Side-chain swaps in a nanobody against the chaperone NapD

The starting design is a 113-residue nanobody modelled against NapD from Rhodospirillales. Its CDR2 lies across a helix and the neighbouring strands of the target.

Target sequence: MLEGKQSIISRSRRAFIRGRTPHVASLLVQAWPDGIVATEAALNAIPGVESHGAAGPGKLIVTIDVDDDTGLVEAVSRIEAAKGVITVSLVYHQMDEGDAS

Starting design: EVQLVESGGGVVQPGGSLRLSCVASRIDVSKNVMAWYRQTPGNQRDWLATIFRLGLLLYADSVKGRFTVSRDNAKNTVYLQMNSLRPEDTALYYCRDLTNDYWGQGTLVTVSS

This is the structural model for those sequences.
């Protein structure tokens, strides 16, 4: 929930309210090779995010393991914003408590 | 300053389809994280789908395979295509700019015979 944004009316105030739905996702991240080490370090600093190393030149396999929808959206947004990231592709995504095939 | 206007809601029978539109101003939807949520009476808003800045698409399990999010950069518009609609899809549907944390006013979808 964003606090302190007392701009007009309820612009940013619609505090979103969500239940806790765990998410596990795996992404293929393409990044500029020249900065790949720094890019991977930045990704590993994101809560719930881990890079598992190169899947080829300029390609990283990145996992996300977070407790709710907000965490998932924020993690992916931060991955996309990390310096050097060019594309992000979904490898798989599981949510809820049931086993996903 | 950012303004999101949803449209396309209406009354539809179960099994039907609707396409919602979210026209944005003062932002470039192609460079922002855009999402759809819905709210039923007495409940919290539920996340449905997100299209991320670089084009990644994520969906809630309840709509995966039935709903598709997309955008048309030339029209600065985000869409939610809803197929195989069910009575439990009846809700007020909201577009949200997650990059700037702005919400639209919502468009009502009613699924009933």
């Amino acid at each position: 929930m964003l606090e302190g944004k007392q701009s007009i009316i309820s612009r940013s105030r619609r505090a979103f309210i969500r239940g806790r739905t765990p998410h596990v996702a795996s992404l293929l991240v393409q990044a500029w090779p020249d900065g790949i080490v720094a890019t991977e370090a930045a990704l590993n600093a994101i809560p719930g995010v881990e890079s598992h190393g190169a899947a080829g030149p300029g390609k990283l396999i990145v996992t996300i393991d977070v407790d709710d929808d907000t965490g998932l959206v924020e993690a992916v947004s931060r991955i996309e914003a990390a310096k050097g990231v060019i594309t992000v592709s979904l490898v798989y995504h599981q949510m809820d408590e049931g086993d996903a095939s | 300053e950012v303004q999101l206007v949803e449209s396309g809601g209406g009354v539809v029978q179960p099994g039907g389809s609707l396409r919602l539109s979210c026209v944005a101003s003062r932002i470039d939807v192609s460079k922002n994280v855009m999402a759809w949520y819905r709210q039923t009476p007495g409940n919290q808003r539920d996340w449905l789908a997100t299209i991320f800045r670089l084009g990644l698409l994520l969906y809630a399990d309840s709509v995966k395979g039935r709903f598709t999010v997309s955008r048309d950069n030339a029209k600065n518009t985000v869409y939610l295509q809803m197929n195989s609609l069910r009575p439990e899809d009846t809700a007020l549907y909201y577009c949200r700019d997650l990059t700037n944390d702005y919400w639209g006013q919502g468009t009502l979808v009613t699924v009933s015979s």

Numbering is sequential along each chain, not by an antibody scheme. In CDR2, Phe52 rests on the target helix, Arg53 and Leu54 hydrogen-bond to target Glu80, and Leu56 and Leu58 bridge helix and strand. CDR3 Leu98 meets target Val73, while framework Trp47, Ala60 and Asp61 reach target Asp69 and Met95.

All structures and binding effects here are computed, not measured. Each trial alters the template, meaning the best design so far, and is judged against it.

1. p.Phe52Val is predicted to leave the binder's hold on the target far looser. In CDR2, the phenyl ring covers target Val73, Val76 and Glu80. With valine no reliable pose emerges, probably because it is too small to span this stretch of helix. The template stays.

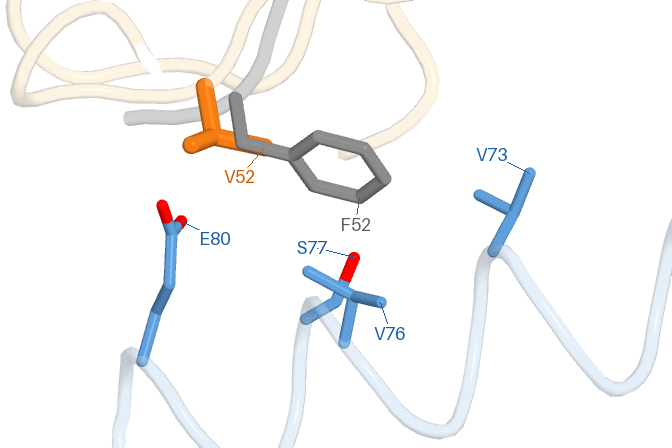
p.Phe52Val overlaid on the template pose near target Val73, Val76 and Glu80, with the old side chain gray, the new orange and target residues blue. These views use one predicted model apiece and draw its polar contacts as dashes; the discussion ignores those that don't recur across predictions.

2. Incorporating p.Val33Pro/p.Leu58Ile/p.Asp101Asn is expected to boost affinity. Position 58 keeps target Leu72 and trades Leu90 for His93, while Trp47 gains target His23 and His93 and Leu56 loses target Val76. CDR1 position 33 still only grazes target Ser77, and CDR3 position 101 makes no lasting contact. Branched isoleucine may fit better, but no swap is isolated. All three enter the template.

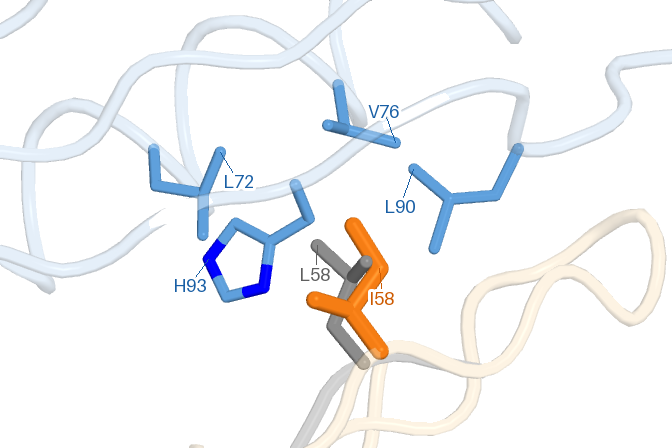
p.Leu58Ile beside target Leu72, Leu90 and His93.

3. The binder with p.Pro33His/p.Phe52Asp/p.Gly55Lys should, by prediction, bind far less avidly. Its placement becomes uncertain. Aspartate puts a negative charge where the ring covered target valines and Glu80, a plausible mismatch, though enlarging the peripheral residues 33 and 55 may also contribute. The swaps are dropped.

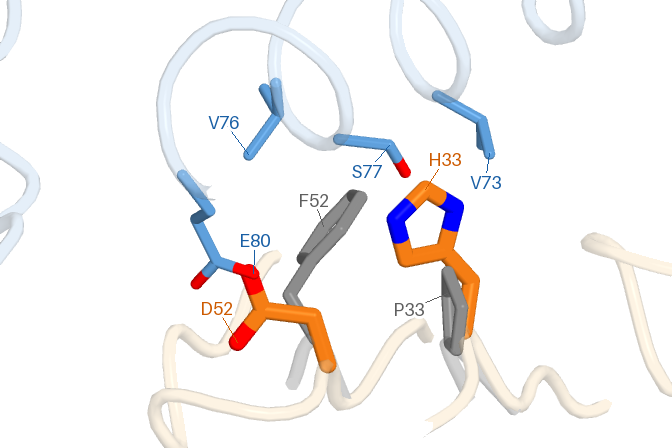
p.Phe52Asp and p.Pro33His overlaid on the template pose near target Val73, Ser77 and Glu80.

4. Checked in silico, p.Asp28Ile/p.Leu57Pro/p.Ile58Leu looks like a downgrade. Leu58 returns from target His93 to Leu90, Pro57 loses leucine's light touch on target Leu90, and CDR1 position 28 stays clear. Proline, lacking an amide hydrogen, may disturb the CDR2 backbone. The template stays.

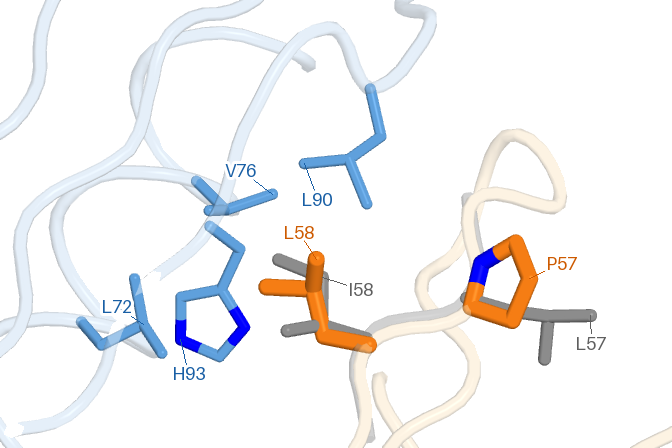
p.Ile58Leu and p.Leu57Pro near target Leu72, Leu90 and His93.

5. p.Asn32Ser/p.Leu57Gln/p.Ile58Leu leaves the predicted hold about as it was. Leu58 again exchanges target His93 for Leu90, and neither Gln57 nor CDR1 Ser32 keeps up a contact. Leucine at 58 thus appears tolerable in this company. Nothing is carried forward.

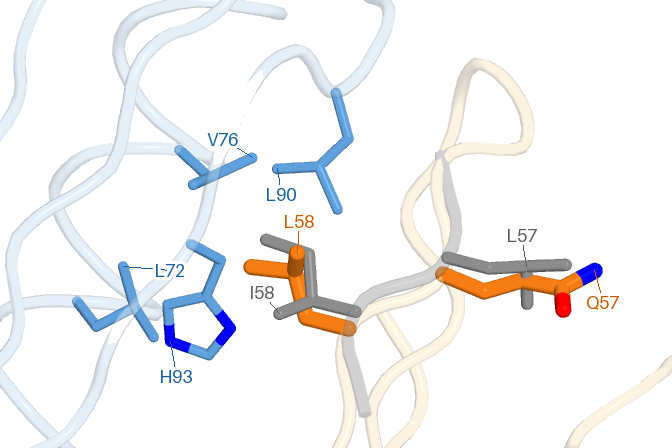
p.Ile58Leu and p.Leu57Gln near target Leu72, Leu90 and His93.

6. Incorporating p.Asp28Ile alone is not expected to alter affinity appreciably. Neither side chain engages the target, so removing the charge presumably matters little. The template keeps aspartate.

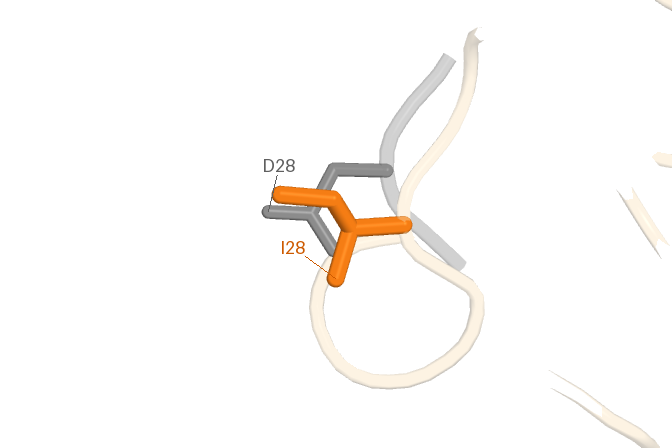
p.Asp28Ile, with no target residue close enough to draw.

7. The binder with p.Leu54Phe/p.Gly55Asn/p.Leu98Ile should bind less avidly in the model. Phe54 retains its backbone hydrogen bond to target Glu80 and adds target Ile86 and Thr87. Asn55 loses glycine's brush with Glu80, and Ile98 still meets target Val73. These contacts do not explain the decline, though the loop may need glycine's flexibility. The swaps are set aside.

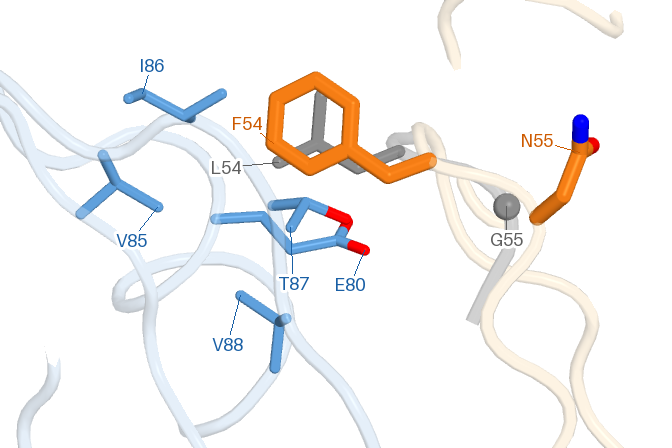
p.Leu54Phe and p.Gly55Asn near target Glu80, Ile86 and Thr87.

8. Evaluated in silico, p.Arg53Tyr/p.Leu54Gln/p.Tyr59Arg looks like a severe downgrade. No dependable pose remains. Arg53 and Leu54 hold target Glu80 in the template, whereas Tyr59 only skims target His93 and Met95. Removing a positive charge and a nonpolar side chain beside Glu80 is therefore the likelier cause. The template stays.

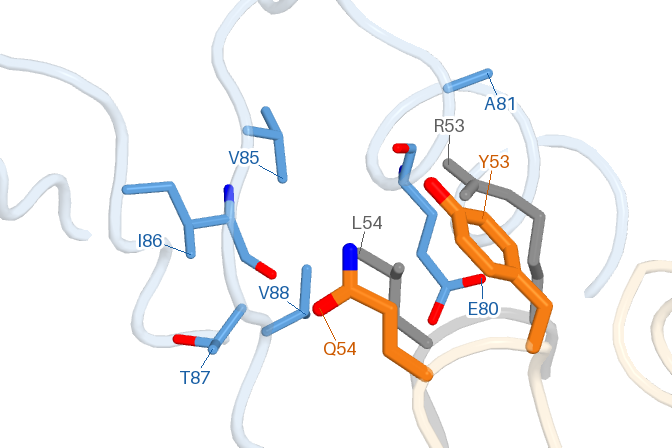
p.Leu54Gln and p.Arg53Tyr overlaid on the template pose near target Glu80, Ala81 and Thr87.

9. p.Tyr59His leaves the computed hold essentially unchanged. Tyrosine's marginal contacts at this end of CDR2 give way to a hydrogen bond from the His59 backbone to target His93, with no evident benefit. The swap is not adopted.

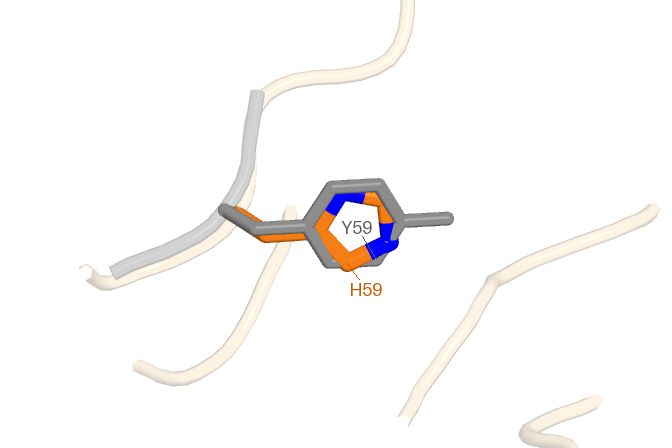
p.Tyr59His, with no target residue near enough to show.

10. Incorporating p.Pro33Ile/p.Leu57Gln/p.Ile58Leu is predicted to reduce affinity. Ile33 reaches target Val73, Gln57 grazes target Leu90, and Leu58 contacts target Leu72, Leu90 and His93. However, Arg53 trades its hydrogen bond to the target Glu80 backbone for one to Ser77. Since trial 5 tolerates the other two swaps, suspicion falls on Ile33. The template stays.

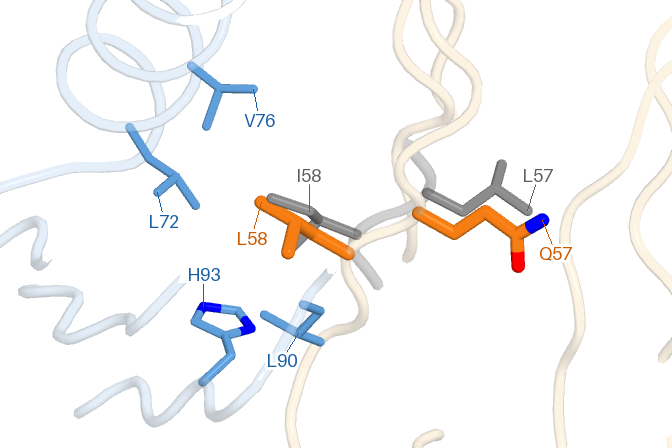
p.Ile58Leu and p.Leu57Gln beside target Leu72, Val76, Leu90 and His93.

11. The binder with p.Phe52Arg/p.Leu56Met/p.Tyr59Thr is expected to bind far less avidly. It finds no trustworthy placement. Arginine could in principle pair with target Glu80, but probably covers the helix valines poorly. Leu56, which lies along target Val88, Ser89 and Leu90, also changes, as does the peripheral Tyr59, so blame remains uncertain. None is kept.

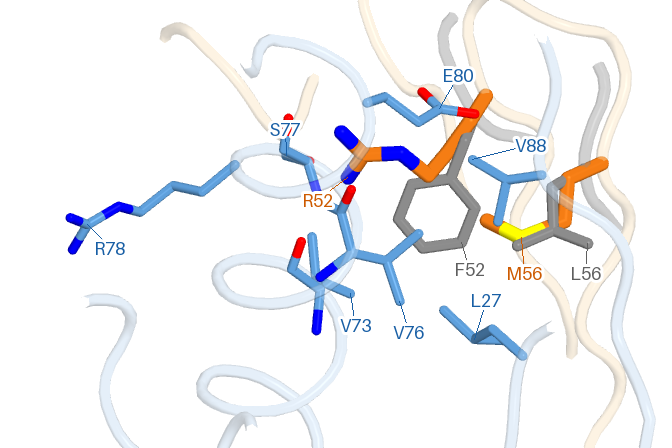
p.Phe52Arg and p.Leu56Met overlaid on the template pose near target Val73, Val76, Glu80 and Val88.

12. Checked in silico, p.Asp28Ile/p.Pro33Ile/p.Ile58Leu looks like a step down. Ile28 stays clear, Leu58 shifts from target His93 to Leu90, and Ile33 presses on target Ser77. Arg53 again loses its bond to the target Glu80 backbone, suggesting that isoleucine at 33 unsettles CDR2. The template stays.

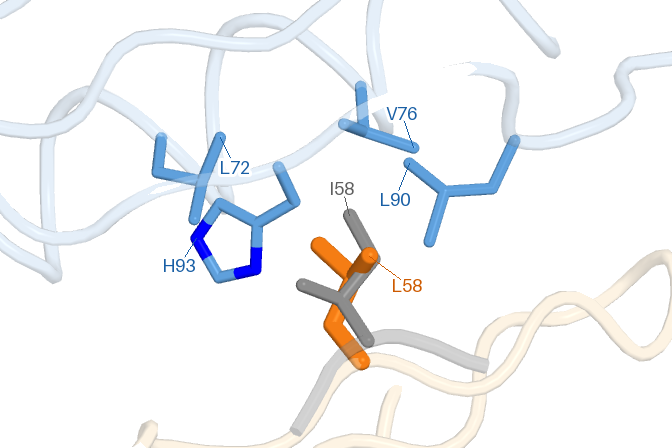
p.Ile58Leu among target Leu72, Val76, Leu90 and His93.

13. p.Phe52Leu/p.Leu56Asp/p.Ile58Pro leaves the predicted hold much looser. The complex cannot be modelled reliably. The swaps shrink the cover over the target helix, bring charge towards target Leu90 and constrain the backbone by target Leu72, and any of these could be responsible. All are discarded.

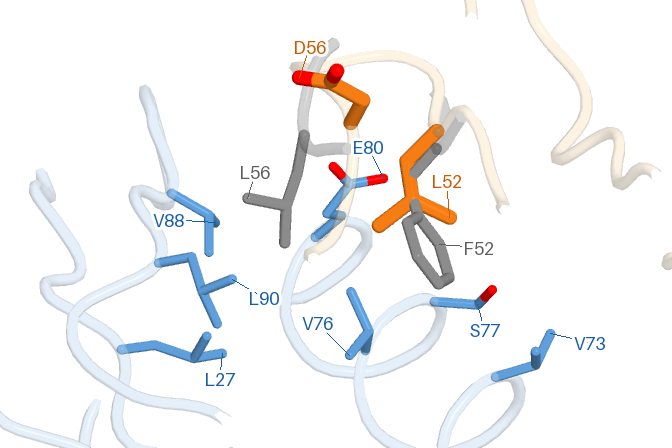
p.Phe52Leu and p.Leu56Asp overlaid on the template pose near target Val73, Val76, Val88 and Leu90.

14. Incorporating p.Ile58Val is predicted to reduce affinity sharply. Valine keeps target His93 but loses Leu72, and Leu56 regaining target Val76 does not compensate. Both isoleucine and leucine reach Leu72, so their extra carbon appears important. Ile58 stays.

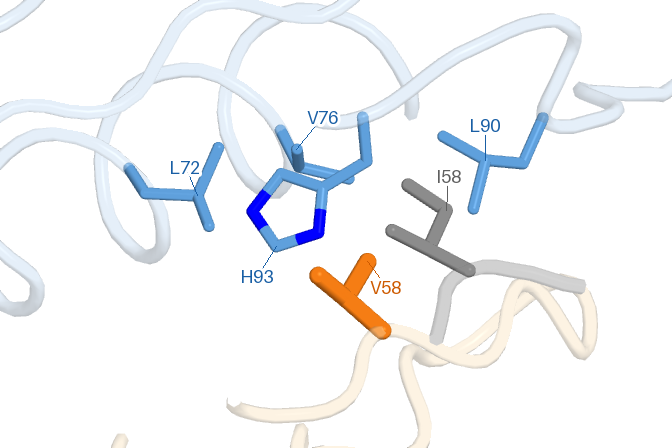
p.Ile58Val near target Leu72, Leu90 and His93.

15. The binder with p.Asp28Ile/p.Tyr59His/p.Leu98Trp should bind more avidly, according to the model. In CDR3, the broad indole keeps target Val73 and extends to Thr70, while CDR2 Thr50 also gains Val73. His59 bonds through its backbone to target His93, and Ile28 stays clear. Those two swaps are neutral singly, which points to tryptophan, although it is not tested alone. All three join the template.

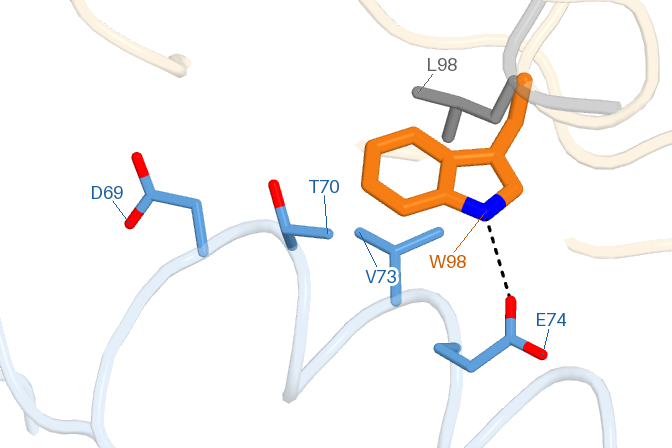
p.Leu98Trp near target Asp69, Thr70, Val73 and Glu74.

16. Evaluated in silico, p.Leu57Thr looks like an upgrade. Threonine, like leucine, only brushes target Leu90, but Pro33 now settles against target Val73. The effect may be indirect, with the β-branched residue steadying the CDR2 strand. This variant becomes the template.

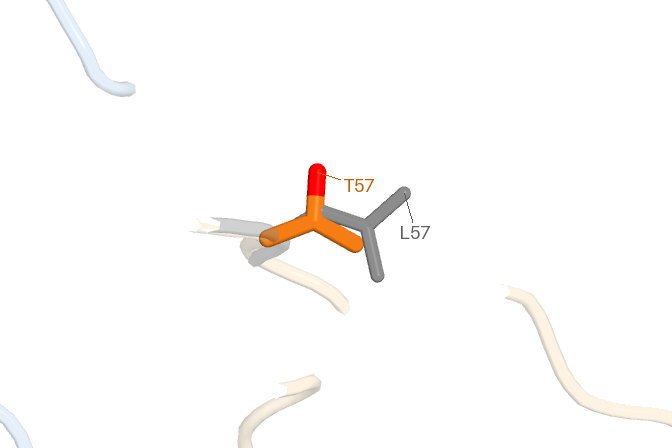
p.Leu57Thr, with no target residue within drawing range.

17. p.Leu56Ala leaves the computed hold far looser. Leucine lies against target Ser89 and Leu90, whereas alanine meets only Val88. A methyl group probably leaves this strand surface underfilled. Leu56 stays.

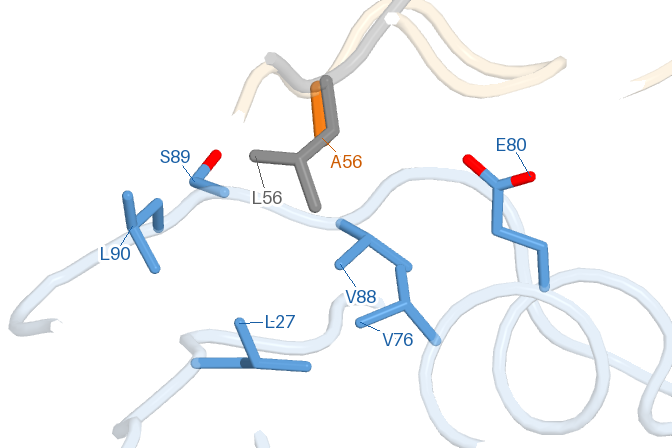
p.Leu56Ala near target Val88, Ser89 and Leu90.

The best design is that of trial 16, predicted to bind far better than the start, with a confidently modelled interface. It carries p.Asp28Ile/p.Val33Pro/p.Leu57Thr/p.Leu58Ile/p.Tyr59His/p.Leu98Trp/p.Asp101Asn.

Final design: EVQLVESGGGVVQPGGSLRLSCVASRIIVSKNPMAWYRQTPGNQRDWLATIFRLGLTIHADSVKGRFTVSRDNAKNTVYLQMNSLRPEDTALYYCRDWTNNYWGQGTLVTVSS

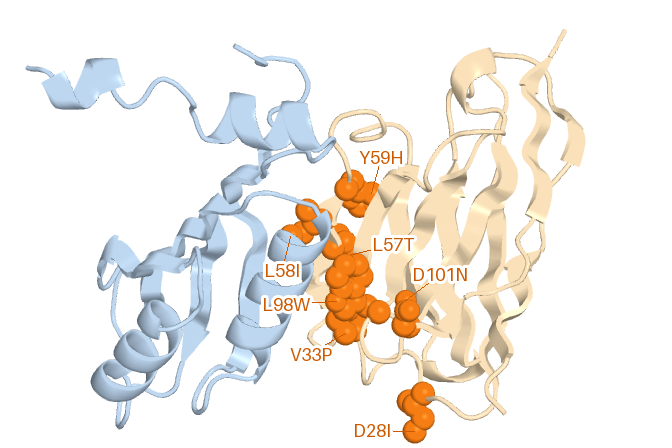
The final complex, with the target pale blue, the binder pale orange and side chains that differ from the start as orange spheres.

The predictions favor nonpolar cover of the target's helix and adjoining strand. On the binder, that means the Phe52 ring over target Val73, Val76 and Glu80, a full-length Leu56 against target Ser89 and Leu90, Ile58 reaching target Leu72, and probably a large aromatic at 98 over target Thr70 and Val73. Binder Arg53 and Leu54 hydrogen-bond to target Glu80, while Trp47 and residues 59 to 61 and 64 engage target His93 to Met95. Proline at 33 and threonine at 57 appear to support this arrangement.

The clearest thing to avoid is shrinking binder positions 52, 56 or 58. Charge at 52 or 56, proline at 57 or 58, isoleucine at 33 and replacement of residues 53 to 55 also fare poorly in the predictions, though only in combination with other swaps.